Designing a minibinder against an Ig-like domain-containing protein

The target is an Ig-like domain-containing protein from Actinomycetes, possibly just one domain of it.

Target sequence: MPGNLVTQSSTVTCTHQGQAKPASASPRVTAGGQGVILLPTPYTVSGCSYPPQSGGPDATAQWSSGTTRVTSMQQPLAIQGGSGSCLPTGVPLTCTVTQTRVSAT

Starting binder: SRFTLTFHDKDGEVLKLRFALDKNGKARIVAVYDKNGKPKKLSKKQRKEVEDFQKEQDKNPGDLQPAPNAPDD

In silico complex, binder last:
Amino acid sequence: MPGNLVTQSSTVTCTHQGQAKPASASPRVTAGGQGVILLPTPYTVSGCSYPPQSGGPDATAQWSSGTTRVTSMQQPLAIQGGSGSCLPTGVPLTCTVTQTRVSAT
Amino acid sequence: SRFTLTFHDKDGEVLKLRFALDKNGKARIVAVYDKNGKPKKLSKKQRKEVEDFQKEQDKNPGDLQPAPNAPDD
């Protein structure tokens, strides 16, 4: 399934409104002037509102699926609509805003 | 060894950019198709946008590659 590439500047969140920031972005491939995110890139989540007694707050996240036909540095690229999850709650990682100029399968 | 990226020009028109590897292993645009998969002749404006995109990737030596075992597009 094709999807817009996720970049360093994309808005990525947990379900509890935590902001997920990637540890790095590709130094080699850009979309809209911002580095794309390779699938194994770890995310740090901050501002998650889920309390500890409910299993939160979310602290880390990672994409688990991305492009199937193109890679960079032998890794898939993260796409909007790809699968990802947050820890410790296990809720989906979601890219809500990203660039709309470049998409990939 | 080919892959396709979908690119939207500034007017919102879809351009499907087909890439193939050159002799140095760098991915280069070899064909452009419209949203329906039909060959597309680019306007001067579209050509500049596509060339600028290619140049953007060239700043970070092109490392886009077809995925292993993926079918050609």

All structures and effects on binding described here are computed predictions, not laboratory measurements.

1. Would N60D with A67E be a step backward for this binder? Yes, predicted binding worsens. In the parent, meaning the best design so far, loop residue N60 rests against target P27 and R28, while A67 pairs its backbone with target R69. Although both new acids replace residues beside arginines, the variant has no reliable placement.

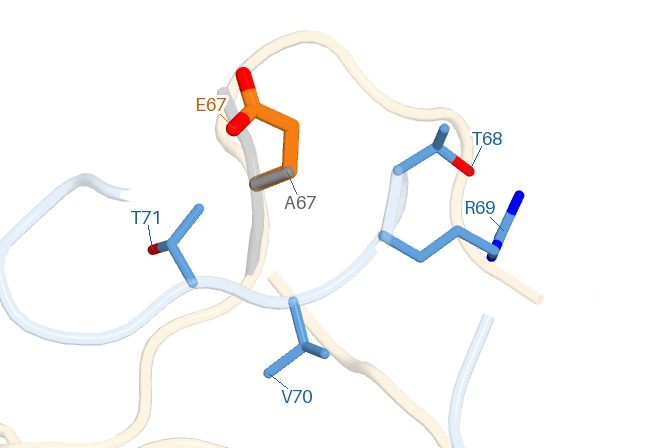
A67E is shown with the old side chain in gray, the new in orange, and target T68, R69, V70 and T71 in blue. Dashes in these pictures mark polar contacts in a single prediction; the description keeps to bonds found in a majority of the models.

2. True or false: with E56M and A67I, the binder no longer binds as well as the parent. True, it is predicted to bind less well. On the binder's helix, E56 hydrogen-bonds to target T30 and the G33 backbone. Methionine is a poor replacement for such bonds, and isoleucine may crowd the loop near target R69, but the new arrangement is uncertain.

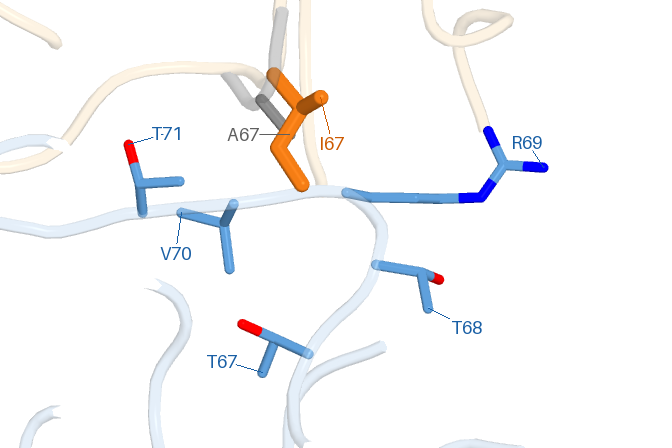
A67I is shown with target residues T67 through T71.

3. Do K10R and D63F disrupt the binder's association with the target? Yes, modelled association is disrupted. Loop residue K10 only grazes target R101, whereas D63 forms a salt bridge with target R28 and a hydrogen bond to the M73 backbone. A phenylalanine side chain can supply neither, which may explain why no dependable complex emerges.

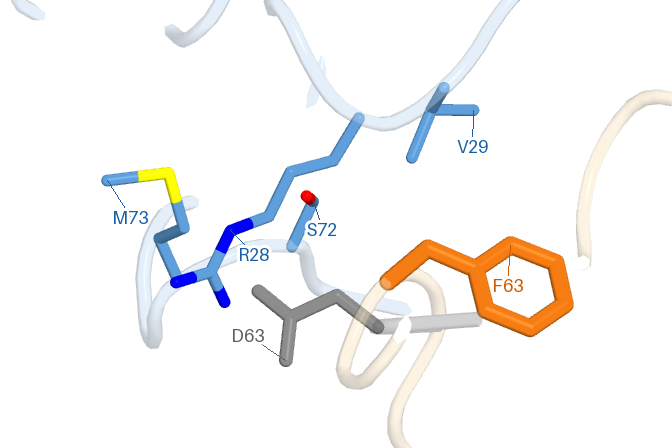
D63F appears with target R28, V29, S72 and M73.

4. Would P66L with D73F set the binder back? Yes, predicted binding worsens greatly. The parent's P66 brushes target R69 and T71, and its terminal D73 pairs with the charge of R69. The variant cannot be placed with confidence; losing the proline's stiffness, the salt bridge or both could be responsible.

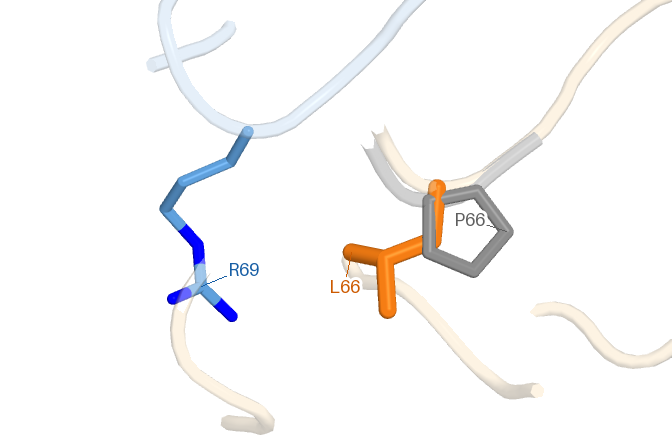
P66L is drawn with target R69.

5. True or false: D9Q and E56I leave the binder weaker than the parent. True, computed binding declines. Strand residue D9 has little contact with target R101, while isoleucine cannot reproduce the hydrogen bonds from E56 to target T30 and G33. That loss is a plausible cause, though there is no trustworthy structure to check.

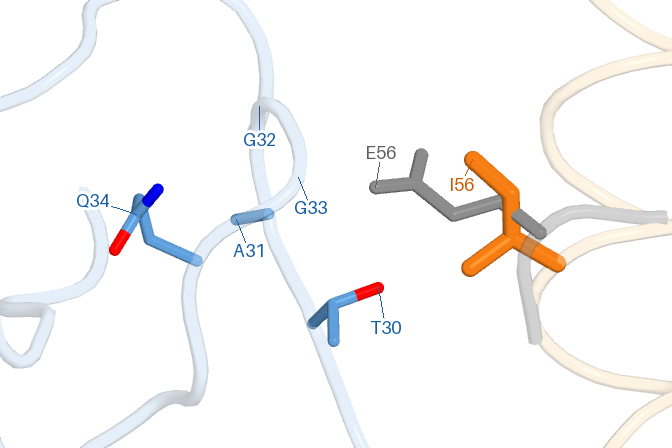
E56I is overlaid on the parent's pose, with target T30 through Q34.

6. Do H8D and Q57L disrupt association? Yes, the prediction is a weaker association. Strand residue H8 pairs with target R101 and hydrogen-bonds to the T100 backbone, and helix residue Q57 bonds to the backbone of target T30. The variant's position is unclear, but aspartate and leucine both lack side-chain donors for such bonds.

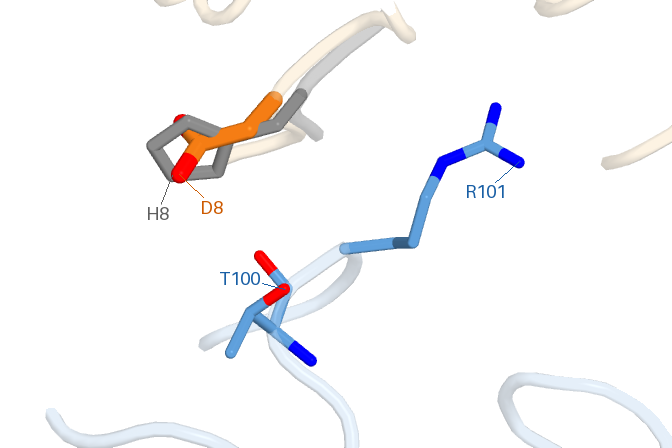
H8D is shown with target T100 and R101.

7. Would T6H with D63L be a step backward? Yes, expected binding worsens, and the docking becomes uncertain. T6 holds target S103 through backbone pairing, which histidine could in principle keep. Leucine, like phenylalanine earlier, removes the charge facing target R28, although neither trial isolates that change.

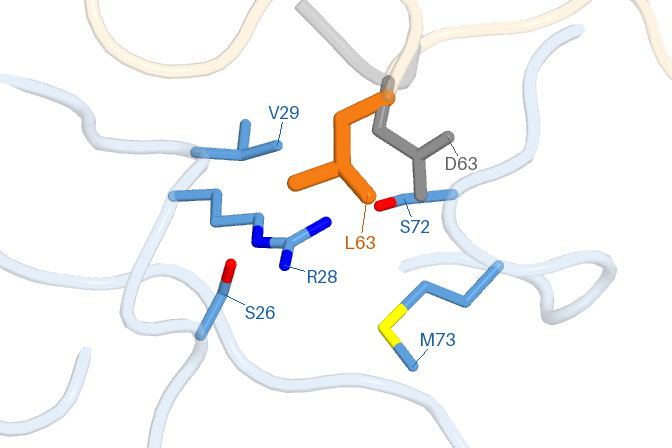
D63L appears with target S26, R28, V29, S72 and M73.

8. True or false: with F3Q and A67Y, binding falls short of the parent's. True, modelled binding is poorer. Strand residue F3 lies against target V70, a nonpolar contact that glutamine probably suits less well. Tyrosine may also be too bulky where A67 meets target R69, but no convincing fit is available to tell.

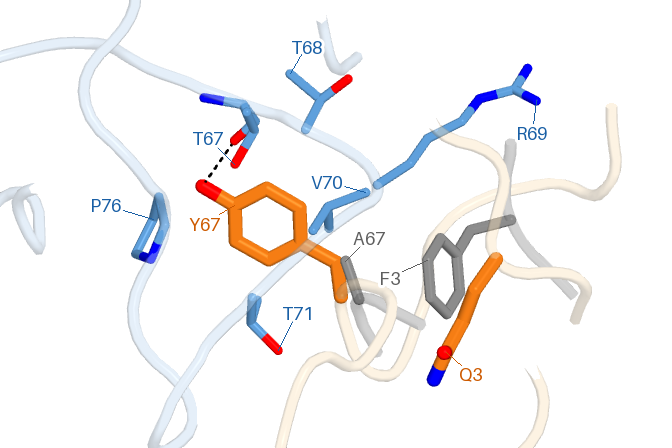
A67Y and F3Q are drawn with target T67 through T71 and P76.

9. Do N60S and L64M disrupt association? No, predicted association is about the same, and the parent stays. S60 still touches target R28 and trades packing against P27 for a hydrogen bond to its backbone. In the same loop, L64 meets target V29 and V70, while M64 keeps only V29. The changes may offset each other, or each may matter little.

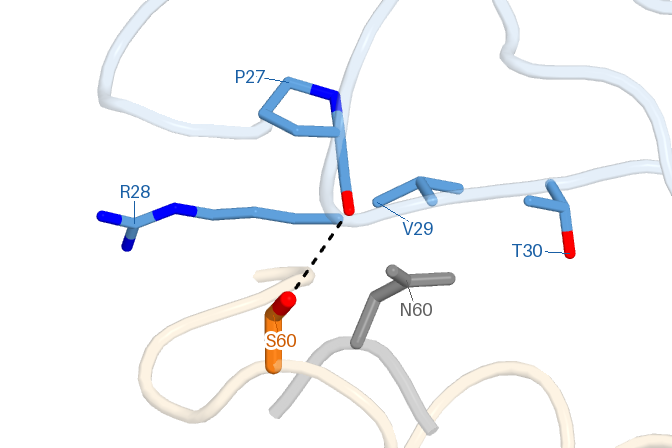
N60S is shown with target P27 through T30.

10. Would E49W with N60Y cost the binder ground? Yes, computed binding worsens, with no settled position on the target. Tryptophan removes the salt bridge from helix residue E49 to target R101, and tyrosine brings a large ring to the spot beside target P27 and R28. Either could be costly.

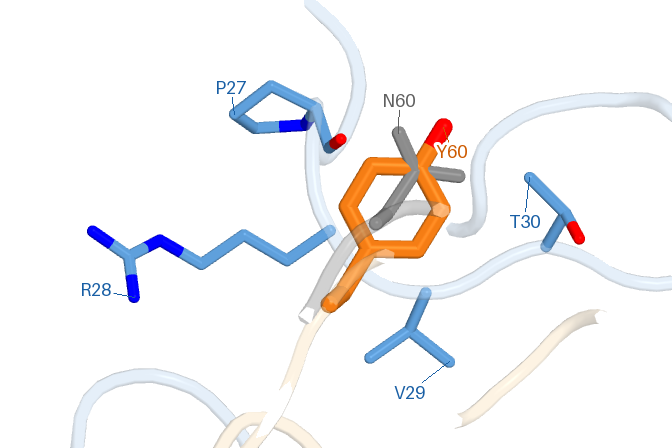
N60Y is overlaid on the parent's pose, with target P27 through T30.

11. True or false: Q65T and A70D loosen the binder's hold. True, it is expected to bind less well. Loop residue Q65 pairs its backbone with target T71, and A70 leans on target R69. Branched threonine or charged aspartate might reshape this stretch, but the variant's geometry is too doubtful to show a cause.

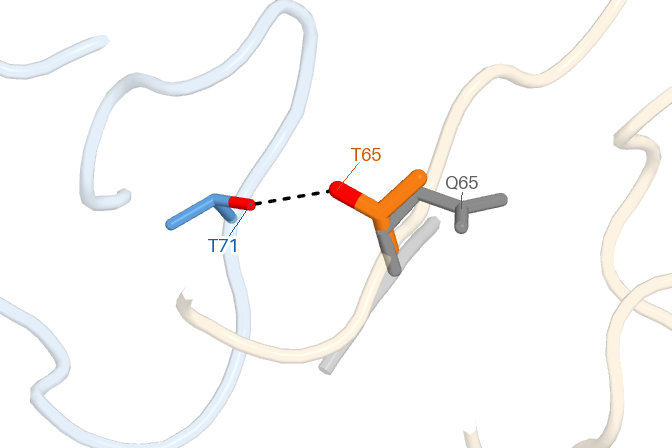
Q65T appears with target T71.

12. Do T6D and F53W disrupt association? No, predicted association is promoted, and both substitutions pass into the new parent. D6 keeps the backbone pairing with target S103. On the helix, W53 covers target V102 as F53 does and adds a hydrogen bond to the T30 backbone, a role open to its ring NH. Elsewhere, binder F7 gains contact with target V102, while binder H8 and E56 lose their bonds to target T100 and G33, respectively. The tryptophan bond is an appealing explanation, but D6 may contribute too.

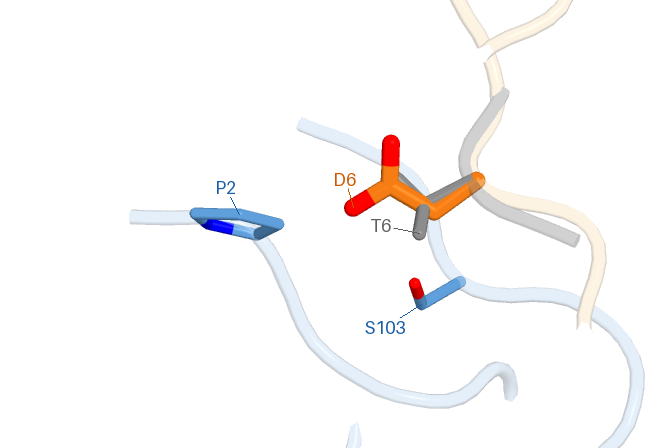
T6D is drawn with target P2 and S103.

13. Would N60R with L64F be a step backward? No, it is a large step forward in predicted binding, and both are carried into the parent. R60 bonds to the backbone of target P27 and lies against R28, as N60 does by this stage. Where L64 reaches target V29 and V70, F64 also reaches target L5 and L77, and the binder's own L5 now meets target V70. Fuller coverage of this hydrophobic patch probably helps, though its share cannot be separated from that of R60.

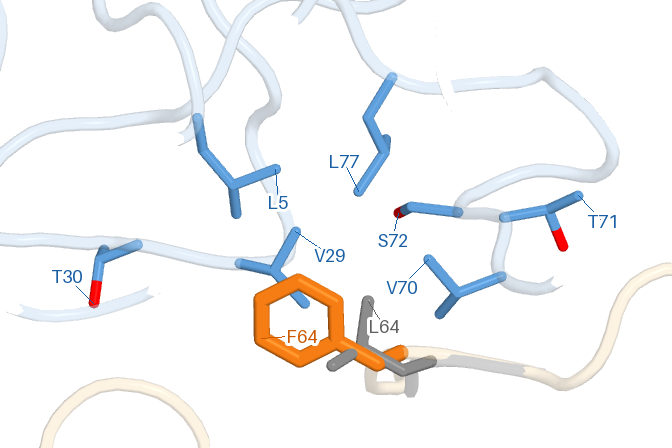
L64F is shown with target residues including L5, V29, V70 and L77.

14. True or false: with W53F and F64W, the binder no longer matches the parent. True, it is modelled to bind less well. F53 keeps target V102 but gives up the hydrogen bond to T30. W64 touches the same target residues as F64, so its extra bulk finds no new partner. The missing bond or a poorer fit could account for the decline.

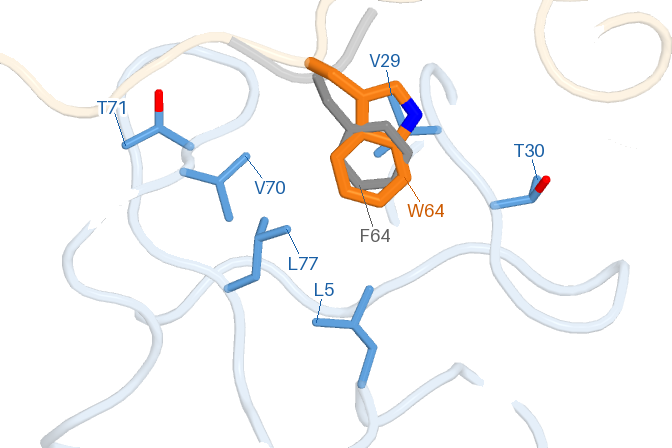
F64W appears with target residues including L5, V29, V70 and L77.

15. Do D6T and W53F disrupt association? Yes, computed association is severely disrupted. Backbone pairing with target S103 survives, but the close packing there disappears, as do the hydrogen bonds from W53 to target T30 and from H8 to target S103. This reversal of trial 12 suggests that the D6 and W53 pair still matters alongside R60 and F64.

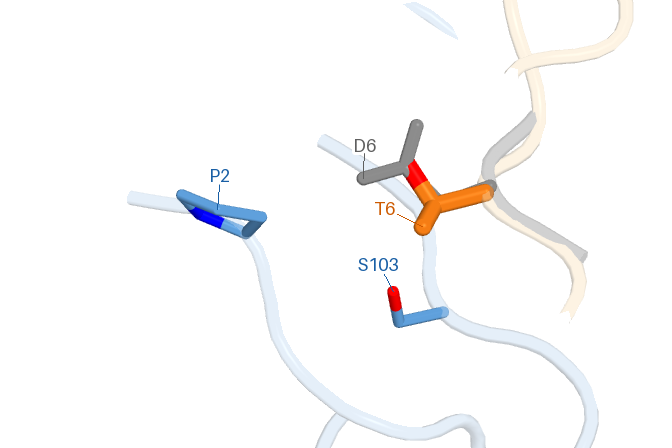
D6T is drawn with target P2 and S103.

16. Would R60W with P61E be a setback? Yes, a large one for predicted binding. W60 spreads over target P27, R28, T30 and G35 but loses the hydrogen bond from R60 to the P27 backbone. Binder position 61 hardly meets the target before or after, although its proline may shape the loop. Broader contact evidently does not guarantee a better result.

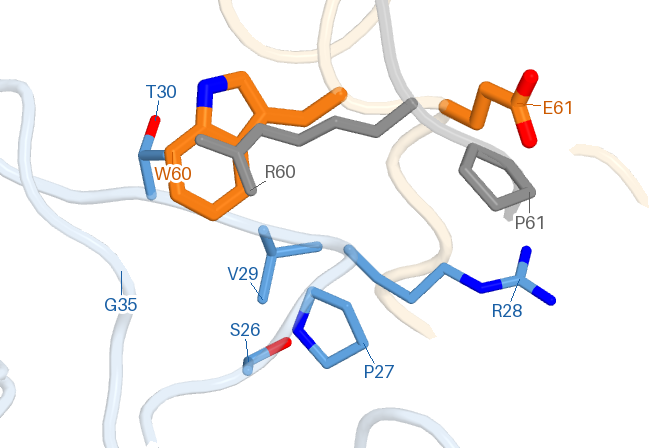
R60W and P61E are shown with target S26 through T30 and G35.

17. True or false: F7V and K10D leave binding below the parent's. True, it is predicted to be far weaker. F7 only skims target R101 and V102, and K10 skims R101, so these contacts do not explain the drop. The variant lacks a clear docking position; perhaps F7 supports the binder's fold.

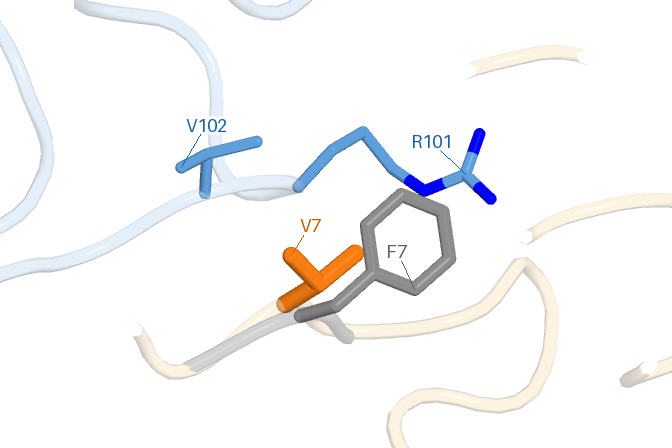
F7V is overlaid on the parent's pose, with target R101 and V102.

18. Do D6Q and F7D disrupt association? Yes, modelled association suffers greatly, and no reliable complex results. D6 pairs with target S103, and F7 sits lightly beside target R101 and V102. Replacing the ring with a charge may unsettle this binder strand, but D6Q could share the blame.

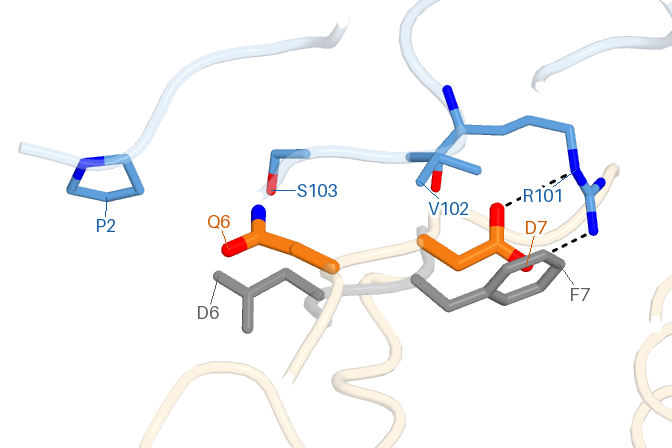
D6Q and F7D appear with target P2, R101, V102 and S103.

The best design overall comes from trial 13. It carries T6D, F53W, N60R and L64F, and is predicted to bind far better than the start, with a confidently modelled interface.

Final binder: SRFTLDFHDKDGEVLKLRFALDKNGKARIVAVYDKNGKPKKLSKKQRKEVEDWQKEQDKRPGDFQPAPNAPDD

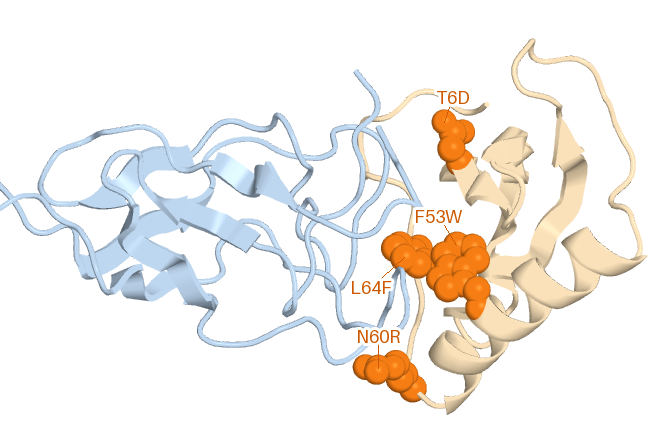
The final complex shows the target in pale blue, the binder in pale orange, and side chains that differ from the start as orange spheres.

The predictions favor a binder that covers the target's nonpolar loop residues while hydrogen-bonding to nearby backbone. Phenylalanine at binder position 64 suits the patch of target L5, V29, V70 and L77, with binder F3 and L5 adding cover at V70. Tryptophan at 53 offers both a ring for target V102 and a donor for the T30 backbone. These two residues are favored in company with R60 and D6, respectively.

Around them, the favored design pairs the backbones of binder D6, H8, Q65 and A67 with target S103, R101, T71 and R69, in that order. It keeps hydrogen-bond donors at binder positions 8, 57 and 60, small side chains at 67 and 70, and acids at 49 and 73 facing target R101 and R69.

The predictions disfavor hydrophobic replacements for binder E49, E56, D63 and D73, aromatic rings at 60, larger residues at 67, and the loss of F3, F7, P61 or P66. Each warning rests on paired substitutions, so none proves the effect of a single residue.